Researcher: The target is dihydroneopterin aldolase from Pseudomonadota, an enzyme of folate biosynthesis, and the binder is a 63-residue miniprotein.

Target sequence: MDIIFLREVRADTVIGVYDWERKAAQTIEIDLEIGIPSDTPCHSDDIGDTIHYGVVVERLRQSLEEQHFLLLEALAEHIAQMVREEFGAPWVRVAVTKLGILPGVKRVGVQIERGHRPN

Starting binder: GYITLAEVERLYPDKNYVLTFAKIMKQDGVELTEDQVLAFYKAAERSGDPDKVFNEFYDKYKQ

Computed backbone of the complex, before any changes:
């Protein structure tokens, strides 16, 4: 299966259970891998045969402005569901990372995988 | 003088609890010096309870 990947996508959202996290949005990093249903776009050179990663980023940022989560797990699930349902992706891997929210810990995050990844 | 949010971001890259603290203080009408942000950062790095440090420094600087 061919994959579109997005690395270190920055988004602002209210996320987390700490009191300070509830008071304002913070920047998070999102890594996203999206399965492409077929290799058709590799041969057709037609944007209609693939997933529009620019639109994915736009929808991602918009959705996180509109809805806020307490848990990274729930936020990651929301992203995975959005990409699969709105973009027809058969498989997705989502990592969501908080930056500098704990003493001595530079990054803390969650990674989930959803859907079916054929060989 | 007072430190801007852009300067805090440059000096404390990817330190969300420092950036968020400075953001909240500015939203609530408190301008911070570089030394005040540094003191908050050092206290937060020593603590196992970021919410406690946040609230203590917020109350102290809000006066």
């Amino acid at each position: 299966m061919d994959i579109i990947f997005l690395r270190e996508v920055r988004a602002d959202t209210v996320i987390g259970v700490y009191d300070w996290e509830r008071k304002a949005a913070q920047t998070i990093e999102i890594d996203l891998e999206i399965g492409i249903p077929s290799d058709t776009p590799c041969h057709s050179d037609d944007i209609g045969d693939t997933i529009h990663y620019g639109v994915v980023v736009e929808r991602l940022r918009q959705s996180l402005e509109e809805q806020h989560f307490l848990l990274l797990e729930a936020l990651a699930e929301h992203i995975a569901q959005m990409v699969r349902e709105e973009f027809g992706a058969p498989w997705v891997r989502v990592a969501v990372t908080k930056l500098g929210i704990l003493p001595g810990v530079k990054r803390v995050g969650v990674q989930i995988e959803r859907g079916h990844r054929p060989n | 003088g007072y430190i801007t949010l852009a300067e805090v971001e440059r000096l404390y890259p990817d330190k969300n609890y420092v950036l968020t603290f400075a953001k909240i203080m500015k939203q609530d009408g408190v301008e911070l010096t570089e030394d005040q942000v540094l003191a908050f950062y050092k206290a937060a790095e020593r603590s196992g309870d970021p919410d406690k440090v946040f609230n203590e420094f917020y109350d102290k600087y809000k006066q």

What does the site look like?

Modeller: All structures and outcomes here come from computation, not from experiment. The site spans the target's stretch from Tyr18 to Thr27, with Trp20 on a short helix, and its strand and loop from Leu99 to Pro103, plus Arg10.

The binder's Asp14 forms a salt bridge with that arginine. Asp14, Asn16 and Tyr17 make backbone hydrogen bonds with target Gly100, while binder Tyr17, Thr20 and Phe54 lie against target Trp20.

Researcher: Taking mutations in the binder one variant at a time, is binding preserved with Asn16Leu and Phe54Tyr?

Modeller: No, predicted binding is reduced, and the variant has no reliable placement on the target. Asn16, on the binder's second helix, hydrogen-bonds to target Gln26 and to the backbone of Thr27 and Leu99. Leucine has no amide to do that, while tyrosine adds a hydroxyl to a ring resting on target Trp20. Either could contribute, so the starting design stays.

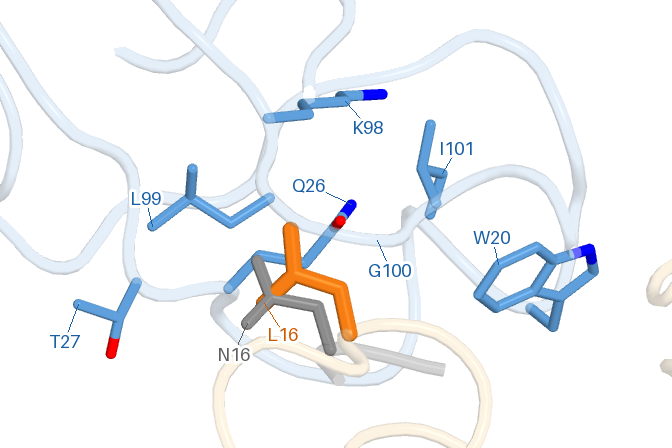
Asn16Leu near target Gln26, Thr27 and Leu99, with the old side chain in gray, the new one in orange and target residues in blue. Throughout, dashed lines are the polar contacts of just the one model drawn; a bond that most other predictions lack is treated as absent in the text.

Researcher: Could Pro50Val boost binding?

Modeller: Yes, the prediction is that it does. Pro50, on the fourth helix, only grazes target Trp20. Valine packs against both Trp20 and Pro103, and binder Tyr17 gains contact with Pro103 too. The branched nonpolar side chain probably fills the space between these rings better. This becomes the best design so far.

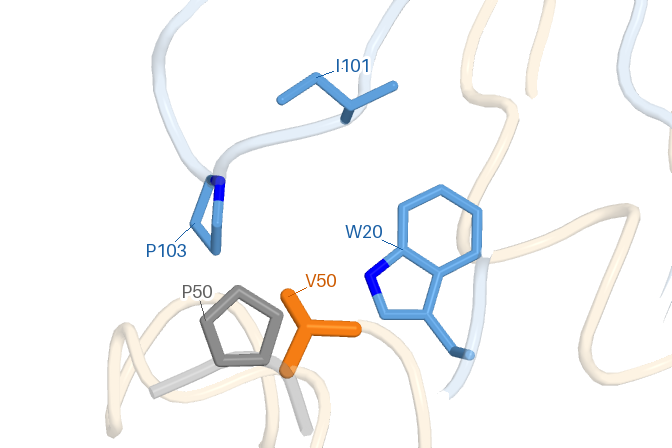
Pro50Val beside target Trp20, Ile101 and Pro103.

Researcher: Assuming a variant with Lys15His, Asn16Ser and Asp51Lys were built, would it beat that design?

Modeller: Probably not; it is predicted to fall far short, with no dependable bound structure. Lys15, in a loop, has little target contact, but serine may be too short to reproduce Asn16's hydrogen bonds. Asp51, on the fourth helix, bonds to the backbone of target Asp19 and Trp20, and lysine cannot accept hydrogen bonds as aspartate does. The loss can't be assigned to one mutation, and all are dropped.

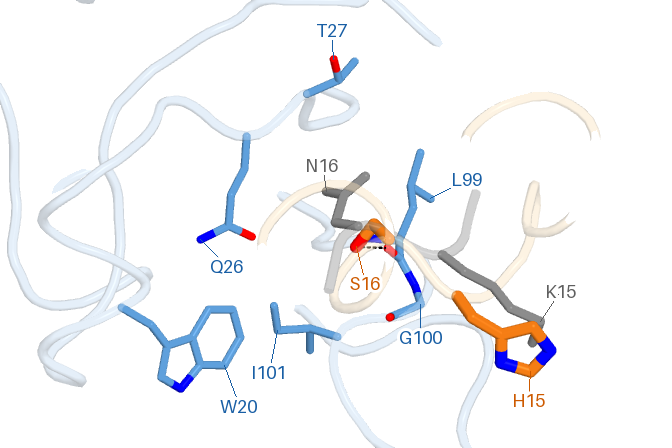
Asn16Ser and Lys15His near target Gln26, Thr27, Leu99 and Gly100.

Researcher: Is the Thr20Trp variant a stronger or weaker binder than the best design so far?

Modeller: Much weaker in the prediction, which no longer settles on a bound arrangement. Binder Thr20, on the second helix, sits against the target's own Trp20. A bulky indole probably cannot fit where that small side chain does, so threonine stays.

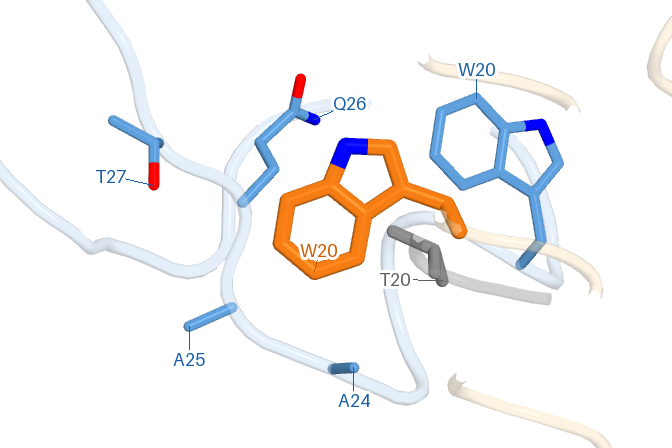
Thr20Trp near target Trp20, Ala24, Ala25 and Gln26.

Researcher: Can I order Phe54Tyr alone without worrying about losing binding?

Modeller: No, binding is expected to drop. Phe54, on the fourth helix, packs against target Trp20 and Lys23. Tyrosine keeps the Trp20 contact and hydrogen-bonds to Lys23 instead of packing on it. Despite some new contacts elsewhere, binder Asp51 loses its bond to the Trp20 backbone. The hydroxyl may shift the fit enough to outweigh its own hydrogen bond. Phenylalanine stays.

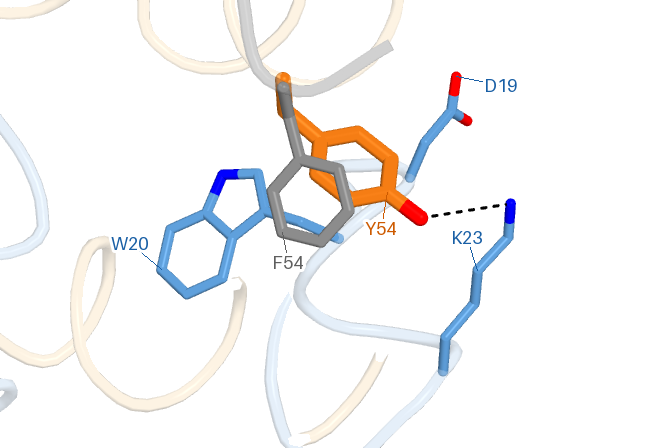
Phe54Tyr beside target Asp19, Trp20 and Lys23.

Researcher: Does the binder do better with Thr20Val, Ile24Val and Phe57Tyr?

Modeller: Yes, predicted binding is better. Valine is about threonine's size but has a methyl in place of the hydroxyl, and at position 20 it packs against target Gln26 as well as Trp20. Val24, a turn along the helix, touches target Lys23 as isoleucine did, and position 57 has no lasting target contact either way. The binder's own Lys23 also regains a bond to the backbone of target Ala25.

A snug nonpolar fit at position 20 is a plausible reason, but it isn't isolated. All three mutations carry forward.

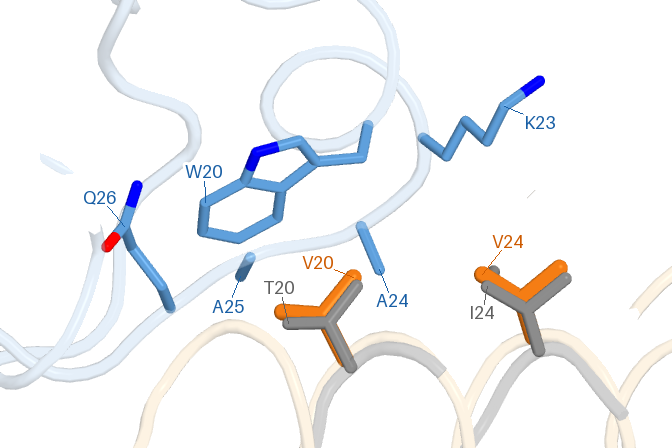
Thr20Val and Ile24Val near target Trp20, Lys23 and Gln26.

Researcher: Is binding preserved with Asn16Ile, Val20Trp and Val24Asp?

Modeller: No, predicted binding falls sharply, and no convincing complex emerges. Isoleucine removes the hydrogen-bonding amide at 16, tryptophan brings back the bulk that did badly alone at 20, and aspartate puts a charge where valine packed against target Lys23. The tryptophan might be enough to explain it, so this says little about the others. None is kept.

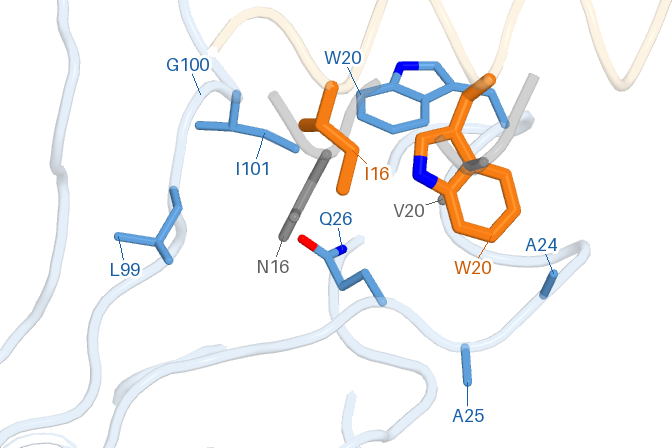
Asn16Ile and Val20Trp near target Trp20, Gln26 and Leu99.

Researcher: Could Asn55Asp boost binding?

Modeller: No, predicted binding stays level. Both side chains, on the fourth helix, merely brush target Lys23. An acid near a lysine might seem attractive, but no salt bridge appears, and Asn55 stays.

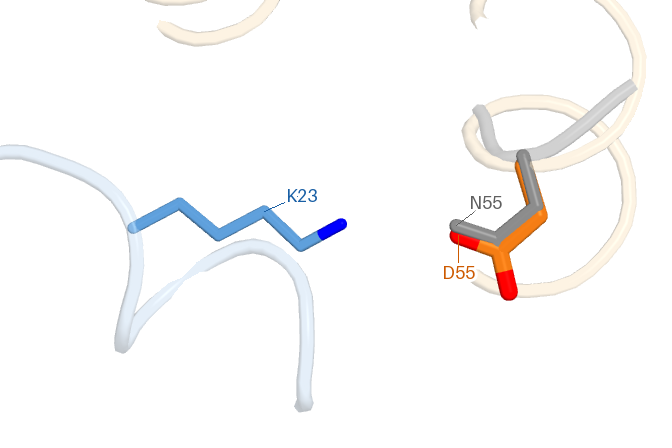
Asn55Asp near target Lys23.

Researcher: Would a variant with Glu45Ile and Phe54Met beat the best design so far?

Modeller: Probably not; the prediction puts it far behind. Glu45, on the third helix, packs against target Pro103, which isoleucine hardly reaches. Methionine at 54 keeps contact with target Trp20 but loses Lys23, and binder Tyr17 trades target Ile101 for Leu102. A flexible chain may support this patch less well than a flat ring, though either mutation could be responsible. Both are set aside.

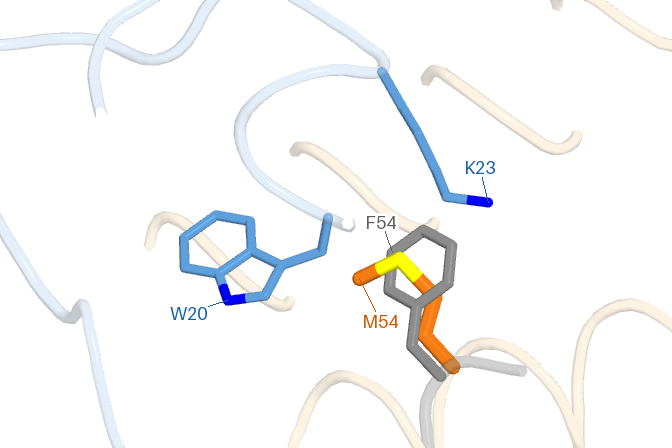
Phe54Met beside target Trp20 and Lys23.

Researcher: Is the variant with Lys15Leu and Asp51Gln stronger or weaker?

Modeller: Stronger, by the prediction. Asp51 bonded to the backbone of target Asp19 and Trp20, but held its negative charge close to that of Asp19. Neutral glutamine keeps those bonds and packs against both residues, giving up contact with target Tyr18. Leu15, like the lysine, only skims target Leu99 and Gly100.

Elsewhere, binder Asn16 gains packing with target Thr27 but loses its Gln26 hydrogen bond and Leu99 packing, and binder Glu45 leaves Pro103. Relief of charge repulsion is the likeliest reason for the gain, although the mutations aren't separated. This pair joins the best design so far.

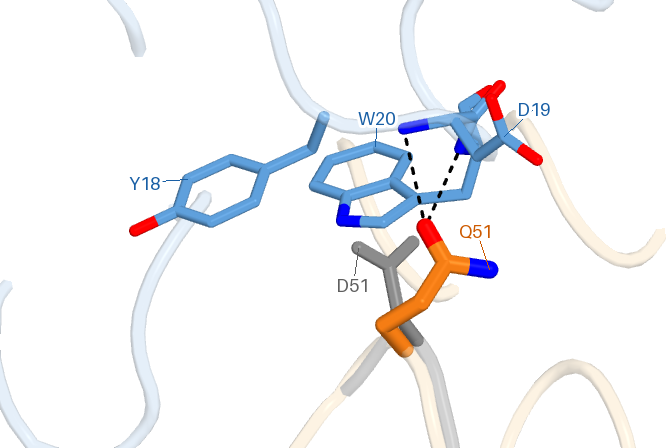
Asp51Gln beside target Tyr18, Asp19 and Trp20.

Researcher: Can I order Glu31Asn without worrying about losing binding?

Modeller: Yes, binding is expected to hold steady. Position 31 lies in a binder loop with no sustained target contact before or after. Binder Asn16 loses its packing against target Thr27, with no evident cost. With nothing gained, Glu31 stays.

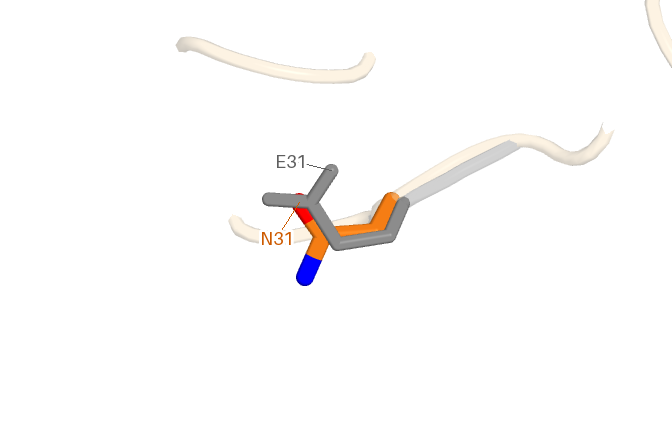
Glu31Asn, with no target residue close enough to be drawn.

Researcher: Does it bind better with Gln27Arg and Glu31Asn together?

Modeller: No, predicted binding is about the same. Binder Gln27, on the second helix, lightly touches target Lys23 and Ala24. The longer arginine hydrogen-bonds to the Lys23 backbone, while position 31 stays clear of the target. A bond at the rim may gain little because water competes for it. Neither mutation is adopted.

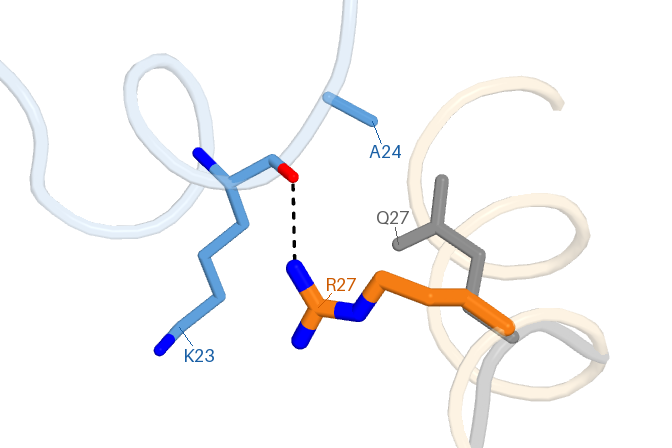
Gln27Arg near target Lys23 and Ala24.

Researcher: Is binding preserved with Val53Thr?

Modeller: Yes, essentially preserved in the prediction. Although it neighbours Phe54, position 53 makes no consistent contact with the target as either residue, so the added hydroxyl probably has little bearing on the interface. Valine stays.

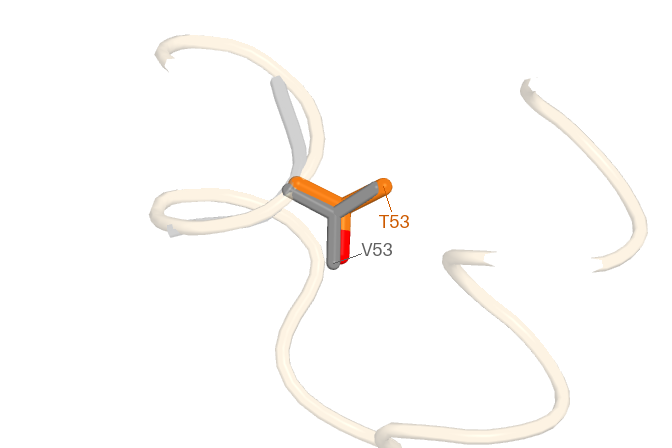
Val53Thr, with no target residue near enough to show.

Researcher: Could Asn16Arg, Gln27Glu and Gly48Leu boost binding?

Modeller: No, predicted binding is greatly reduced, and the binder's position becomes uncertain. Arginine is probably too long for the spot where Asn16 bonds to the backbone of target Thr27 and Leu99. Glutamate adds a charge at the rim, and leucine replaces a loop glycine near target Pro103, possibly straining the turn. Their effects can't be untangled, and none carries forward.

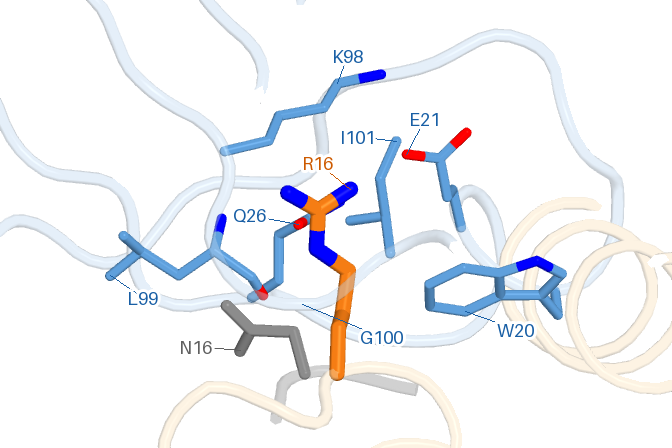
Asn16Arg, with the variant laid onto the earlier design's pose, near target Trp20, Gln26 and Leu99.

Researcher: If the Lys42Glu variant were built, would it beat the best design so far?

Modeller: Probably not; they are predicted to be even. This charge reversal on the third helix makes no persistent target contact. Binder Glu45 regains target Pro103 and binder Tyr17 loses packing against Gly100, with no net benefit. Lys42 stays.

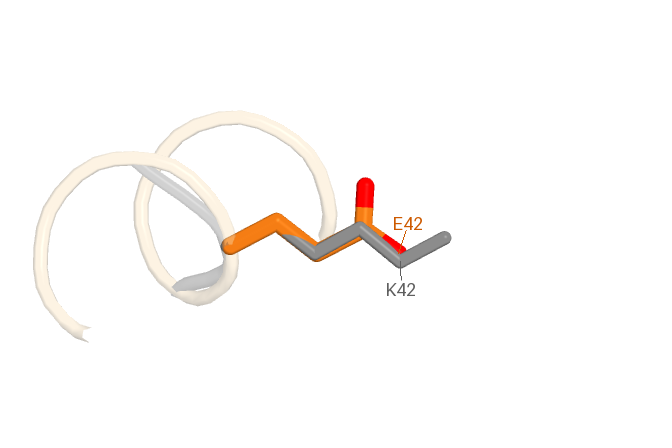
Lys42Glu, with no target residue within drawing range.

Researcher: Is the variant combining Glu31Asn and Lys42Glu stronger or weaker?

Modeller: Neither; its predicted binding is about on par. Both positions remain off the interface, and the Glu45 and Tyr17 contacts shift as they do with Lys42Glu alone. The pair isn't kept.

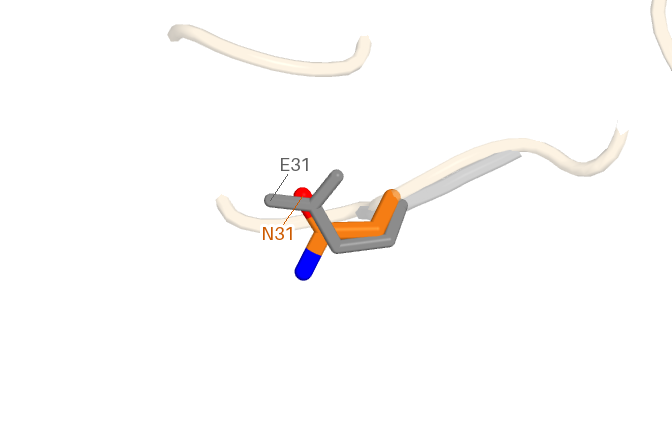
Glu31Asn in the combined variant, with no target residue close enough to be drawn.

Researcher: Which design is best overall?

Modeller: The one carrying Lys15Leu, Thr20Val, Ile24Val, Pro50Val, Asp51Gln and Phe57Tyr. It is predicted to bind far better than the start, with a confidently modelled interface.

Final binder: GYITLAEVERLYPDLNYVLVFAKVMKQDGVELTEDQVLAFYKAAERSGDVQKVFNEYYDKYKQ

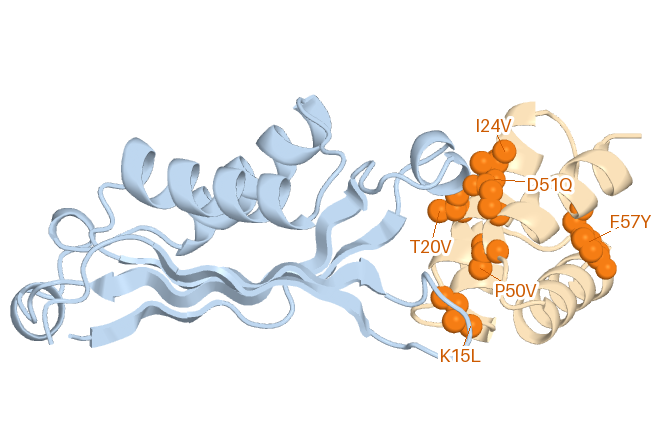
The whole final complex, with the target in pale blue, the binder in pale orange and side chains that differ from the start as orange spheres.

Researcher: So what does this target want from a binder?

Modeller: The predictions favor close nonpolar packing around target Trp20: binder Tyr17, a compact residue such as valine at 20, valine at 50 reaching Pro103, and phenylalanine at 54. Val24 and Phe54 also rest on target Lys23.

Around that patch, they favor polar groups matched to the target's backbone: asparagine at 16 for Thr27 and Leu99, and apparently a neutral amide at 51 for Asp19 and Trp20. Every variant replacing Asn16 does worse, though each carries other mutations. Binder Asp14 with its salt bridge to Arg10, Tyr17, and Lys23 with its bond to Ala25 are never varied, so their importance is inferred from contacts.

The predictions argue against tryptophan at 20 and tyrosine at 54 and, less firmly, against methionine at 54 or a charge at 51. The mutations tried at 31, 42, 53 and 55, or arginine at 27, leave predicted binding about where it was.